Scientist: What is the starting design, and how does it sit on its target?

Colleague: It is an antibody Fv against an HTH marR-type domain-containing protein from Lactobacillaceae. All structures and outcomes here are computed, and none has been tested experimentally.

Scientist: I have the target sequence: MTHHFYETCAYFTAARYMRTVEGLATQTFQPTGMKPAYSYIMLALEDRHPQTVTDLATTLGYDRSSIYRMVQRLEQRGLVRLYPVGKSATVDLLPNSAAFLKTANQCLSAWGQLTDAKLGPDKAAMTRLLTTNNAKLRS

And the starting design: VH: EVQLVESGGGLVQPGGSLRLSCAASGFTFSDYDMNWVRQAPGKGLEWVSWIFLGGGFKYYADSVKGRFTISRDNAKNSLSLQMNSLRDEDTAVYYCARDNDDSSGGHADVWGQGTTVTVSS VL: DIQMTQSPSSVSASVGDRVTITCRASQGIKNELAWYQQKPGKAPKFLIYAASNLQSGVPSRFSGSGSGTDFTLTISSLQPEDFATYYCLQSYTGRDTFGGGTKVEIK

Predicted structure:
């Protein structure tokens, strides 16, 4: 009897792909000195700041406590400021973030080029399906 | 099942101190902001204090500011309220309440059954 | 702090009646208002968040409306289990304040 989950199980195939992607992204974002997740938080803040921990969590697909811990590390590096507005925990960029953001944007561009080269035309279809299927599973 | 269980209530004289505890279970405590709310006998609800999921931000009602201290221990899934310089008007049932996880400025969605504090001579 | 004026303080009603409860904030609070139900000897039960959104498990006869300073809770057809005290709560400033409560009693 042979199992077929290796190529057909939605959980297993996604998990295996993510483990491969994580390794490549970690190498590509190494110039920032932080794991890739920190760059995506900072890039989301570049698009719109200030934002709340809740907004970042919703946009990036994390729980609030995970975003809070990562934002605290960014604050320790002097890149962001975390402060309350009412019951909201609000995050804003600090001027010292400019160098980090320049590096993070370069890493993001390099990541896009690497994945374009390795995945070819399948990349666009894959990212669209991941986005739409994630929305279906969340409904 | 999501549960909040308050403890530590009792009889205390004016000027005394009391520490309330709230034990949380059935959910990831560290993902939620928390509140204390009280209700004096025959009276309405009064919000007392709020604490952010990480413990770094806190708010107090004016009636208790400087006398009460909210704290949490996320490793132990516990919320606490240290009450000092107690007054007759602090006599109430004290509820522990969880804020909902999807609202900036949240609303308490789960409540404990309360613990009674009586301040009298 | 923001004062929440809730009216009426009590209402006598029969099963099947439409009951309307109002809450007025002393300043604009956008939609940062919640409604709670409390029965004697029990903890409050969460009904409505963000002025108009029904909490899961709350019967559809309950509805909320309003924004800014004026808010309304409506029970379209009162049921025996709805006899309780109702509270509004603002959470706009992080220093929450409850309305004074409205007791809905059997006529």
């Amino acid at each position: 009897m042979t199992h077929h989950f290796y190529e057909t199980c939605a959980y297993f195939t996604a998990a295996r792909y993510m483990r491969t992607v994580e390794g490549l992204a970690t190498q590509t974002f190494q110039p920032t000195g932080m794991k890739p997740a920190y760059s995506y938080i900072m890039l989301a803040l570049e698009d719109r700041h200030p934002q709340t921990v809740t907004d970042l969590a919703t946009t990036l697909g994390y729980d609030r406590s995970s975003i809070y811990r990562m934002v605290q590390r960014l604050e320790q590096r002097g890149l962001v400021r975390l402060y309350p507005v009412g019951k909201s925990a609000t995050v804003d960029l600090l001027p010292n973030s400019a160098a980090f953001l320049k590096t993070a944007n370069q890493c993001l561009s390099a990541w896009g080029q690497l994945t374009d080269a390795k995945l070819g035309p399948d990349k666009a279809a894959m990212t669209r399906l991941l986005t739409t299927n994630n929305a279906k599973l969340r409904s | 099942e999501v549960q909040l269980v308050e403890s530590g209530g009792g009889l205390v004289q004016p000027g005394g101190s009391l520490r309330l505890s709230c034990a949380a279970s059935g959910f990831t405590f560290s993902d939620y902001d928390m509140n204390w709310v009280r209700q004096a006998p025959g009276k309405g609800l009064e919000w007392v204090s709020w604490i952010f999921l990480g413990g770094g931000f806190k708010y107090y009602a004016d009636s208790v500011k400087g006398r009460f201290t909210i704290s949490r221990d996320n490793a132990k899934n516990s919320l606490s309220l240290q009450m000092n310089s107690l007054r007759d008007e602090d006599t109430a049932v004290y509820y522990c309440a969880r804020d909902n996880d999807d609202s900036s400025g949240g609303h308490a969605d789960v409540w404990g059954q309360g613990t009674t504090v009586t301040v009298s001579s | 702090d923001i004062q929440m004026t809730q009216s009426p303080s009590s209402v006598s009603a029969s099963v099947g009646d439409r009951v309307t409860i109002t809450c007025r904030a002393s300043q604009g609070i956008k939609n940062e208002l919640a409604w709670y139900q409390q029965k004697p000897g029990k903890a409050p039960k969460f009904l409505i968040y963000a002025a108009s959104n029904l909490q899961s498990g709350v019967p559809s006869r309950f509805s909320g409306s309003g924004s800014g300073t004026d808010f309304t809770l409506t029970i379209s057809s009162l049921q025996p289990e709805d006899f309780a005290t109702y509270y509004c709560l603002q959470s706009y400033t992080g220093r929450d304040t409850f309305g004074g409560g409205t007791k809905v009693e059997i006529k």

Numbering sequentially along each chain, which residues meet?

Colleague: Heavy CDR2 covers target Tyr68 on a helix and Leu82, Tyr83, Pro84 and Ala89 on the strands. Heavy Asp33 forms a salt bridge with target Arg64. Lys87, in a target loop, rests against heavy Trp50 and pairs with heavy Asp99 and light Asp96.

Scientist: The first trial puts asparagine in place of both heavy Phe52 and light Gly94. What happens?

Colleague: Computed binding holds steady, so the start remains the current lead. Heavy residue 52, in CDR2, trades packing against target Tyr68 and Ala89 for a hydrogen bond to that tyrosine, while light Asn94, in CDR3, meets target Gly86. Heavy Asp31 gains hydrogen bonds, but heavy Asp99 loses its salt bridge; these changes may cancel.

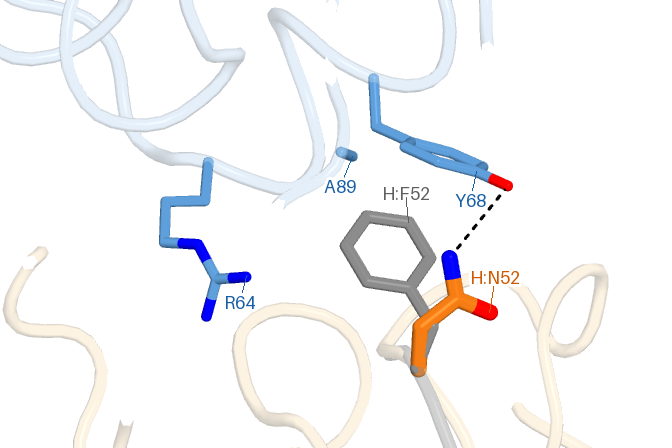
Asparagine (orange) in place of heavy Phe52 (gray), with target Arg64, Tyr68 and Ala89 (blue). The close-ups each come from a single predicted structure, whose polar contacts are dashed; the discussion ignores those that don't recur across predictions.

Scientist: What about histidine in place of heavy Asp31 and isoleucine in place of heavy Gly54?

Colleague: That scores below the current lead. The CDR1 aspartate hydrogen-bonds to target Ser65, despite sitting near the like-charged target Asp63, and the CDR2 glycine grazes target Tyr68. The variant cannot be placed reliably, so its contacts offer no explanation.

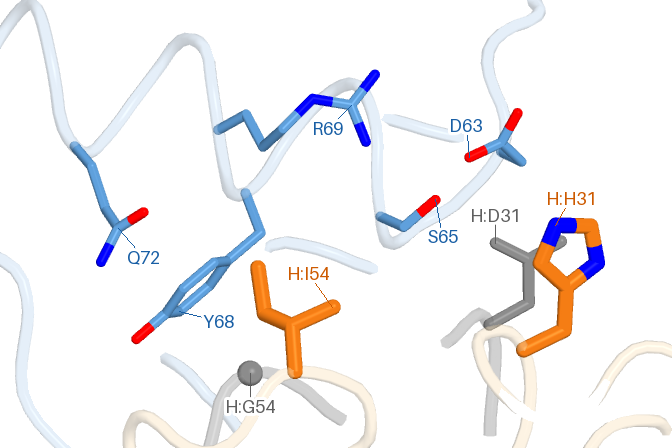
Histidine in place of heavy Asp31 and isoleucine in place of heavy Gly54, with target Asp63, Ser65 and Tyr68.

Scientist: And histidine in place of heavy Phe52, with methionine in place of heavy Ser104?

Colleague: The prediction is about level. Histidine's ring keeps the packing against target Tyr68 and Ala89, and neither serine nor methionine makes lasting contact from CDR3. Neither mutation is kept.

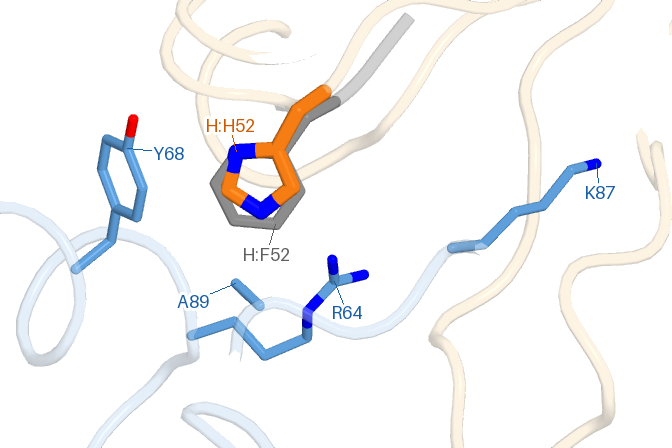
Histidine in place of heavy Phe52, with target Tyr68 and Ala89.

Scientist: How about alanine in place of heavy Gly54 and serine in place of light Asp96?

Colleague: Computed binding goes down. Serine lacks the charge that pairs light CDR3 with target Lys87, and alanine adds bulk near target Tyr68. Either could matter, but the variant's position is uncertain.

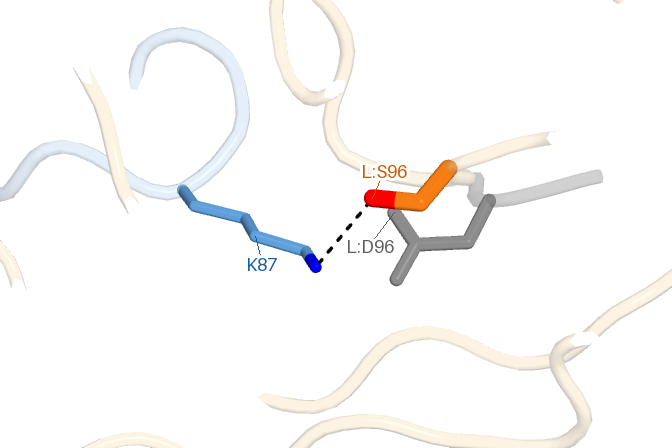
Serine in place of light Asp96, with target Lys87.

Scientist: What follows from aspartate in place of heavy Asn35 and phenylalanine in place of light Gly94?

Colleague: The pair is inferior by the score. Both original residues skim target Lys87, the asparagine from heavy CDR1. With no dependable model of the new complex, the cause stays open.

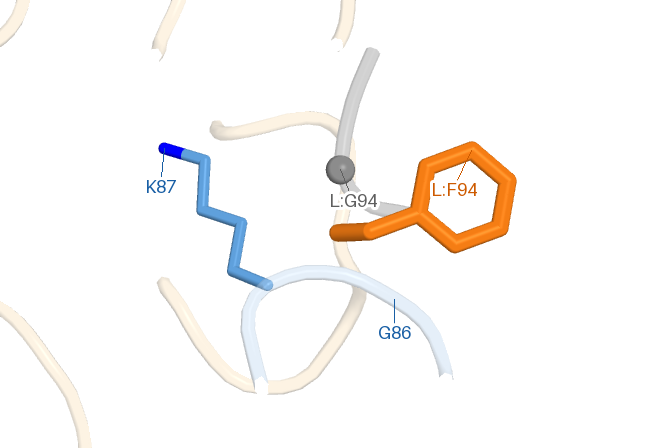
Phenylalanine in place of light Gly94, with target Gly86 and Lys87.

Scientist: And isoleucine in place of heavy Leu53, with tryptophan in place of heavy Phe57?

Colleague: That comes out far ahead in the prediction and becomes the current lead. Within CDR2, isoleucine keeps leucine's contacts with target Arg64 and Tyr68 but leaves Ser65. Heavy Asp31 gains hydrogen bonds to target Arg64 and the Ser65 backbone, though these also appear in the first trial without a net benefit. Tryptophan lies on the same target patch as phenylalanine, Leu82, Tyr83, Pro84 and Ala89, perhaps covering it more fully. The credit cannot be divided between the mutations.

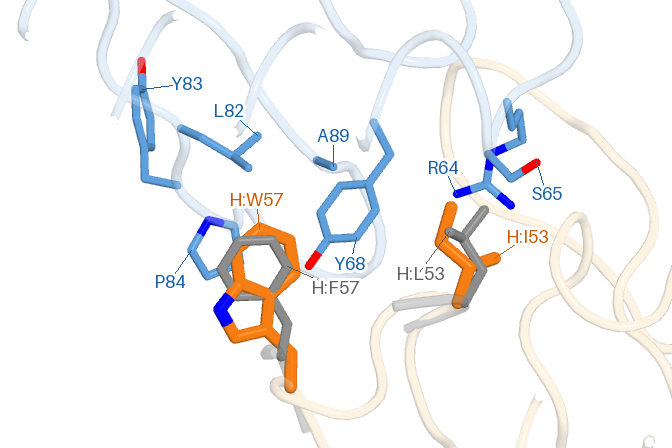
Isoleucine in place of heavy Leu53 and tryptophan in place of heavy Phe57, with target Arg64, Tyr68 and Pro84.

Scientist: What does asparagine in place of heavy Gly56 do?

Colleague: It is predicted to boost binding and is carried forward. This CDR2 glycine has no lasting contact, whereas asparagine just reaches target Tyr68. An amide could suit the tyrosine hydroxyl, but so faint a contact hardly explains the gain.

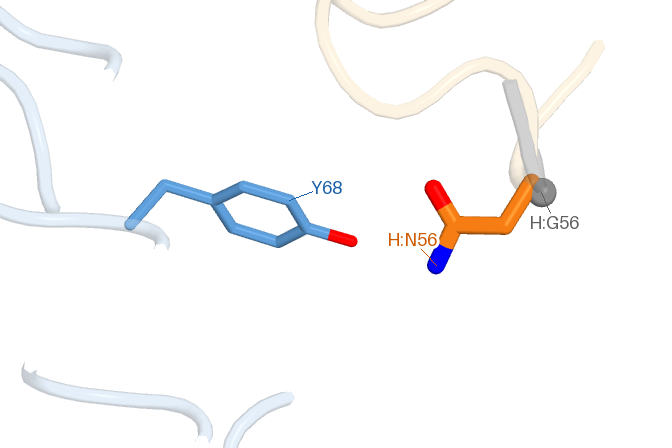
Asparagine in place of heavy Gly56, with target Tyr68.

Scientist: And threonine in place of light Asp96?

Colleague: It scores below the current lead. Threonine still rests against target Lys87, but the salt bridge is gone. As this mutation comes alone, it suggests that the negative charge matters beyond simple contact.

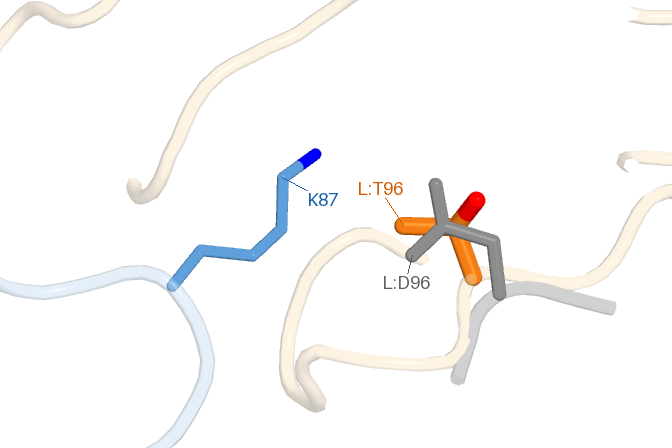
Threonine in place of light Asp96, with target Lys87.

Scientist: What about arginine in place of both heavy Ser30 and heavy Tyr32?

Colleague: Computed binding hardly moves, and the current lead stays. In CDR1, heavy Arg30 turns a glancing contact with target Ser65 into a hydrogen bond, but approaches the positive target Arg69. Heavy residue 32 only brushes target Arg64 either way. Heavy Asn56 gains a hydrogen bond to target Tyr68, while heavy Asp101 loses its salt bridge to target Arg64, plausibly an even trade.

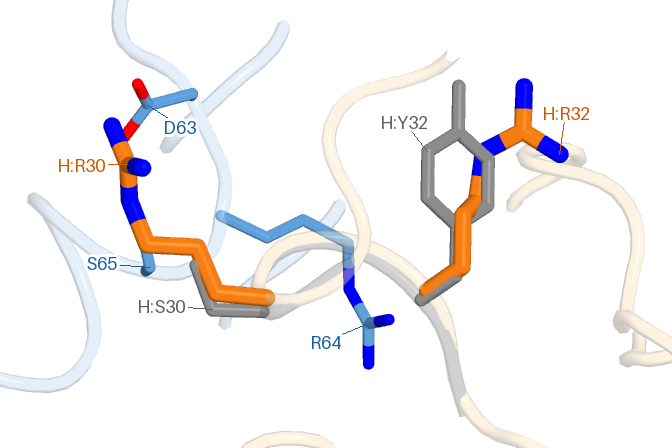
Arginine in place of heavy Ser30 and Tyr32, with target Asp63, Arg64 and Ser65.

Scientist: How does serine in place of heavy Tyr59 fare with tryptophan in place of light Asp96?

Colleague: Computed binding goes down sharply. The pair removes the CDR2 tyrosine that hydrogen-bonds to the backbone of target Gly86, along with an acidic partner of target Lys87. Losing two holds on one loop may be responsible, although the new arrangement is too uncertain to read.

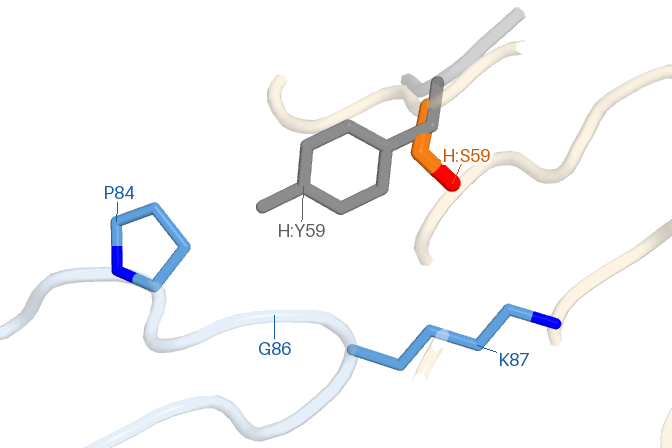
Serine in place of heavy Tyr59, with target Pro84, Gly86 and Lys87.

Scientist: And phenylalanine in place of heavy Ile53?

Colleague: It comes out far behind in the prediction. The ring keeps contact with target Arg64 and Tyr68 and adds Ser65, while heavy Asp31 loses its hydrogen bonds to target Arg64 and the Ser65 backbone. An aromatic ring may disturb how the neighboring loop sits on the helix, and a new hydrogen bond from heavy Asn56 does not compensate.

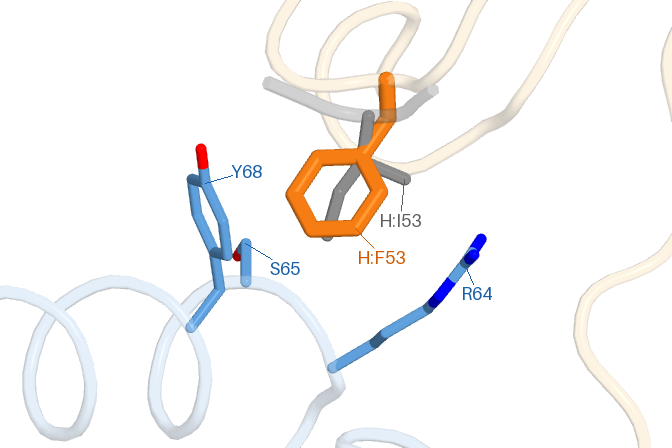
Phenylalanine in place of heavy Ile53, with target Arg64, Ser65 and Tyr68.

Scientist: What about glutamine in place of heavy Asn35 and methionine in place of heavy Phe52?

Colleague: Together they are predicted to diminish binding. Glutamine loses the faint contact with target Lys87, and methionine keeps target Ala89 but leaves Tyr68. Phenylalanine, histidine and asparagine all engage that tyrosine, so its loss is a plausible cause, though not an isolated one.

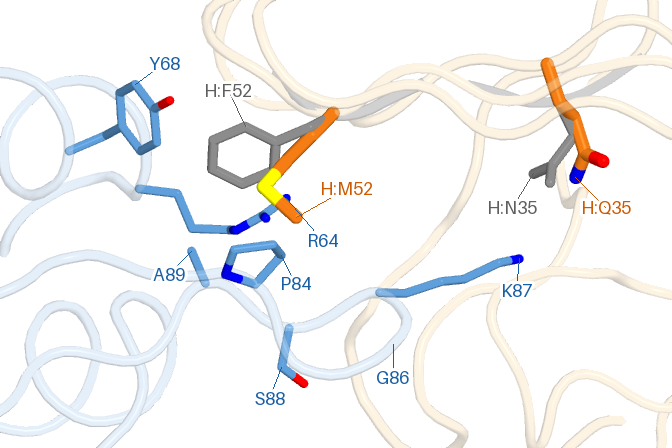
Glutamine in place of heavy Asn35 and methionine in place of heavy Phe52, with target Tyr68, Lys87 and Ala89.

Scientist: And histidine in place of heavy Ser30, with tryptophan in place of heavy Ile53?

Colleague: That is inferior by the score. Histidine, like serine, only skims target Ser65. Tryptophan extends onto that residue, and heavy Asp31 again loses its hydrogen bond to that serine's backbone. Despite gains elsewhere, including a salt bridge from heavy Asp102 to target Arg64, this fits an aromatic ring being awkward here.

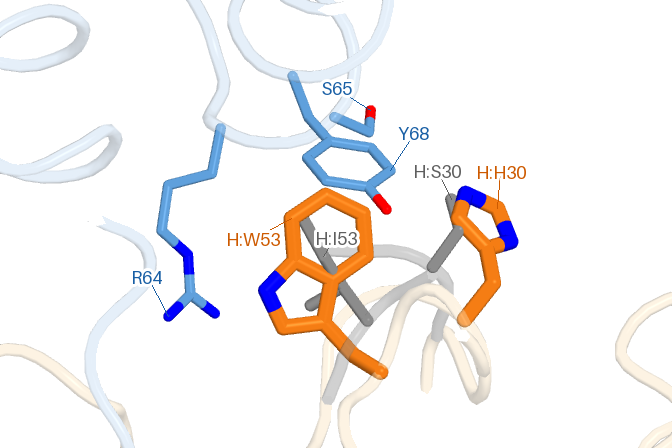
Histidine in place of heavy Ser30 and tryptophan in place of heavy Ile53, with target Arg64, Ser65 and Tyr68.

Scientist: What happens with phenylalanine in place of heavy Trp57 and histidine in place of heavy Gly106?

Colleague: It roughly ties the current lead and is not kept. The smaller ring loses target Ala89. In CDR3, histidine lies against target Lys87, which glycine only grazes, and hydrogen-bonds to target Ser88. Loss and gain may offset each other.

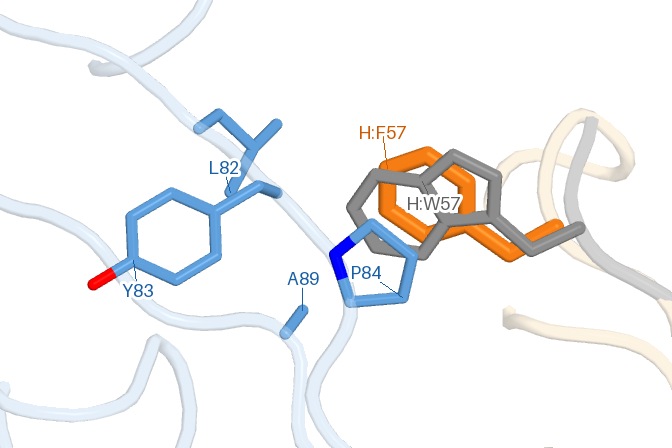
Phenylalanine in place of heavy Trp57, with target Leu82, Tyr83, Pro84 and Ala89.

Scientist: And histidine in place of heavy Gly106, with alanine in place of light Gly94?

Colleague: Computed binding goes up, and both join the current lead. Histidine settles against target Lys87 and alanine against target Gly86, possibly filling space the glycines leave around that loop. Heavy Asn56 and Asp101 gain hydrogen bonds to target Tyr68 and Thr54, respectively, as they also do in the previous trial. Neither mutation is tested alone.

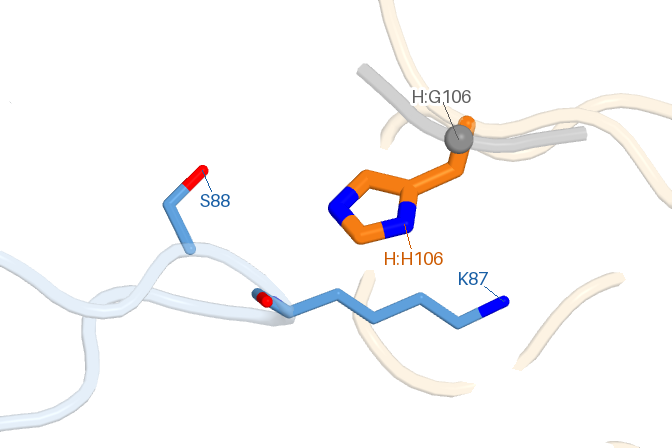
Histidine in place of heavy Gly106, with target Lys87 and Ser88.

Scientist: How about arginine in place of heavy Trp57 and serine in place of light Asp96?

Colleague: The pair comes out behind in the prediction. Arginine hydrogen-bonds to the backbone of target Gly86 and Ser88 but keeps only Pro84 from the target's strand patch. Serine offers target Lys87 a hydrogen bond instead of a salt bridge, and light Ala94 leaves target Gly86. The new bonds seem unable to replace the packing and charge.

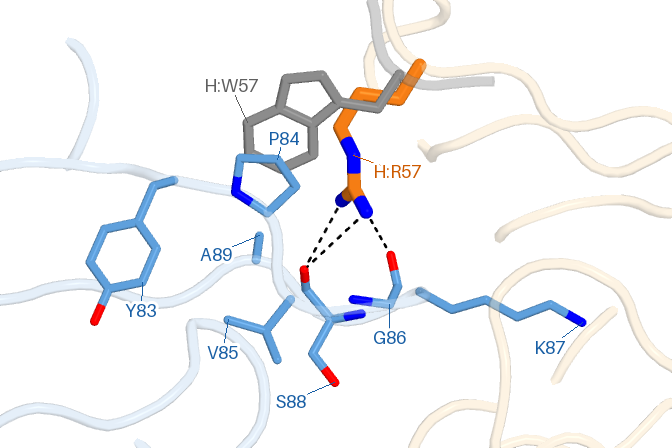
Arginine in place of heavy Trp57, with target Pro84, Gly86 and Ser88.

Scientist: And arginine in place of heavy Ser103?

Colleague: Computed binding is essentially unchanged, so serine stays. Arginine reaches from CDR3 to target Thr58, where serine has no stable contact, but this apparently adds little.

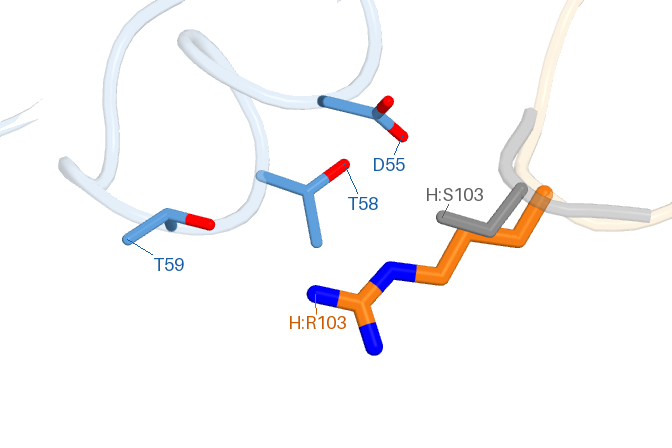
Arginine in place of heavy Ser103, with target Asp55, Thr58 and Thr59.

Scientist: Which design is best overall?

Colleague: The one carrying heavy Ile53, Asn56, Trp57 and His106 with light Ala94. It scores far above the start, and its interface is predicted with confidence. Its sequence is: VH: EVQLVESGGGLVQPGGSLRLSCAASGFTFSDYDMNWVRQAPGKGLEWVSWIFIGGNWKYYADSVKGRFTISRDNAKNSLSLQMNSLRDEDTAVYYCARDNDDSSGHHADVWGQGTTVTVSS VL: DIQMTQSPSSVSASVGDRVTITCRASQGIKNELAWYQQKPGKAPKFLIYAASNLQSGVPSRFSGSGSGTDFTLTISSLQPEDFATYYCLQSYTARDTFGGGTKVEIK

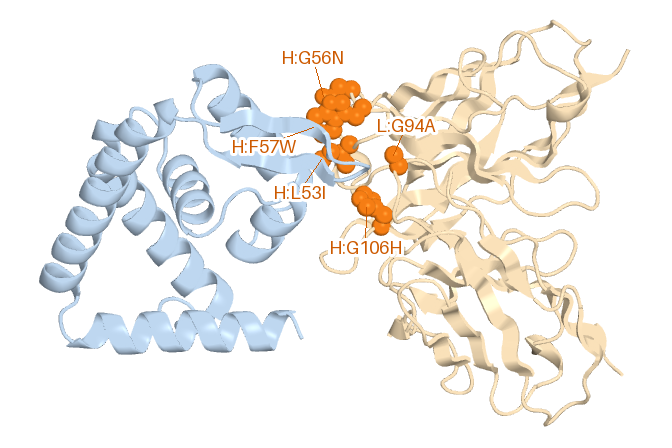
The whole final complex, with the target pale blue, the binder pale orange and side chains that differ from the start as orange spheres.

Scientist: So what does this target want from a binder?

Colleague: The predictions favor acidic partners for two positive residues: heavy Asp33 and Asp101 for target Arg64, and heavy Asp99 and light Asp96 for target Lys87. Packing around the lysine's loop comes from heavy Trp50, Tyr59 and His106 and the small light Ala94.

Along the helix, they favor a compact, branched side chain at heavy 53, hydrogen bonds from heavy Asp31, and partners for target Tyr68, such as heavy Phe52 and Asn56. On the strands, they favor a broad aromatic at heavy 57.

They argue against aromatics at heavy 53 and against removing the charge at light 96. Side chains at heavy 54 and replacements for heavy Asn35 or Tyr59 also fare poorly, though only alongside other mutations. Arginines added at the edge bring no predicted gain.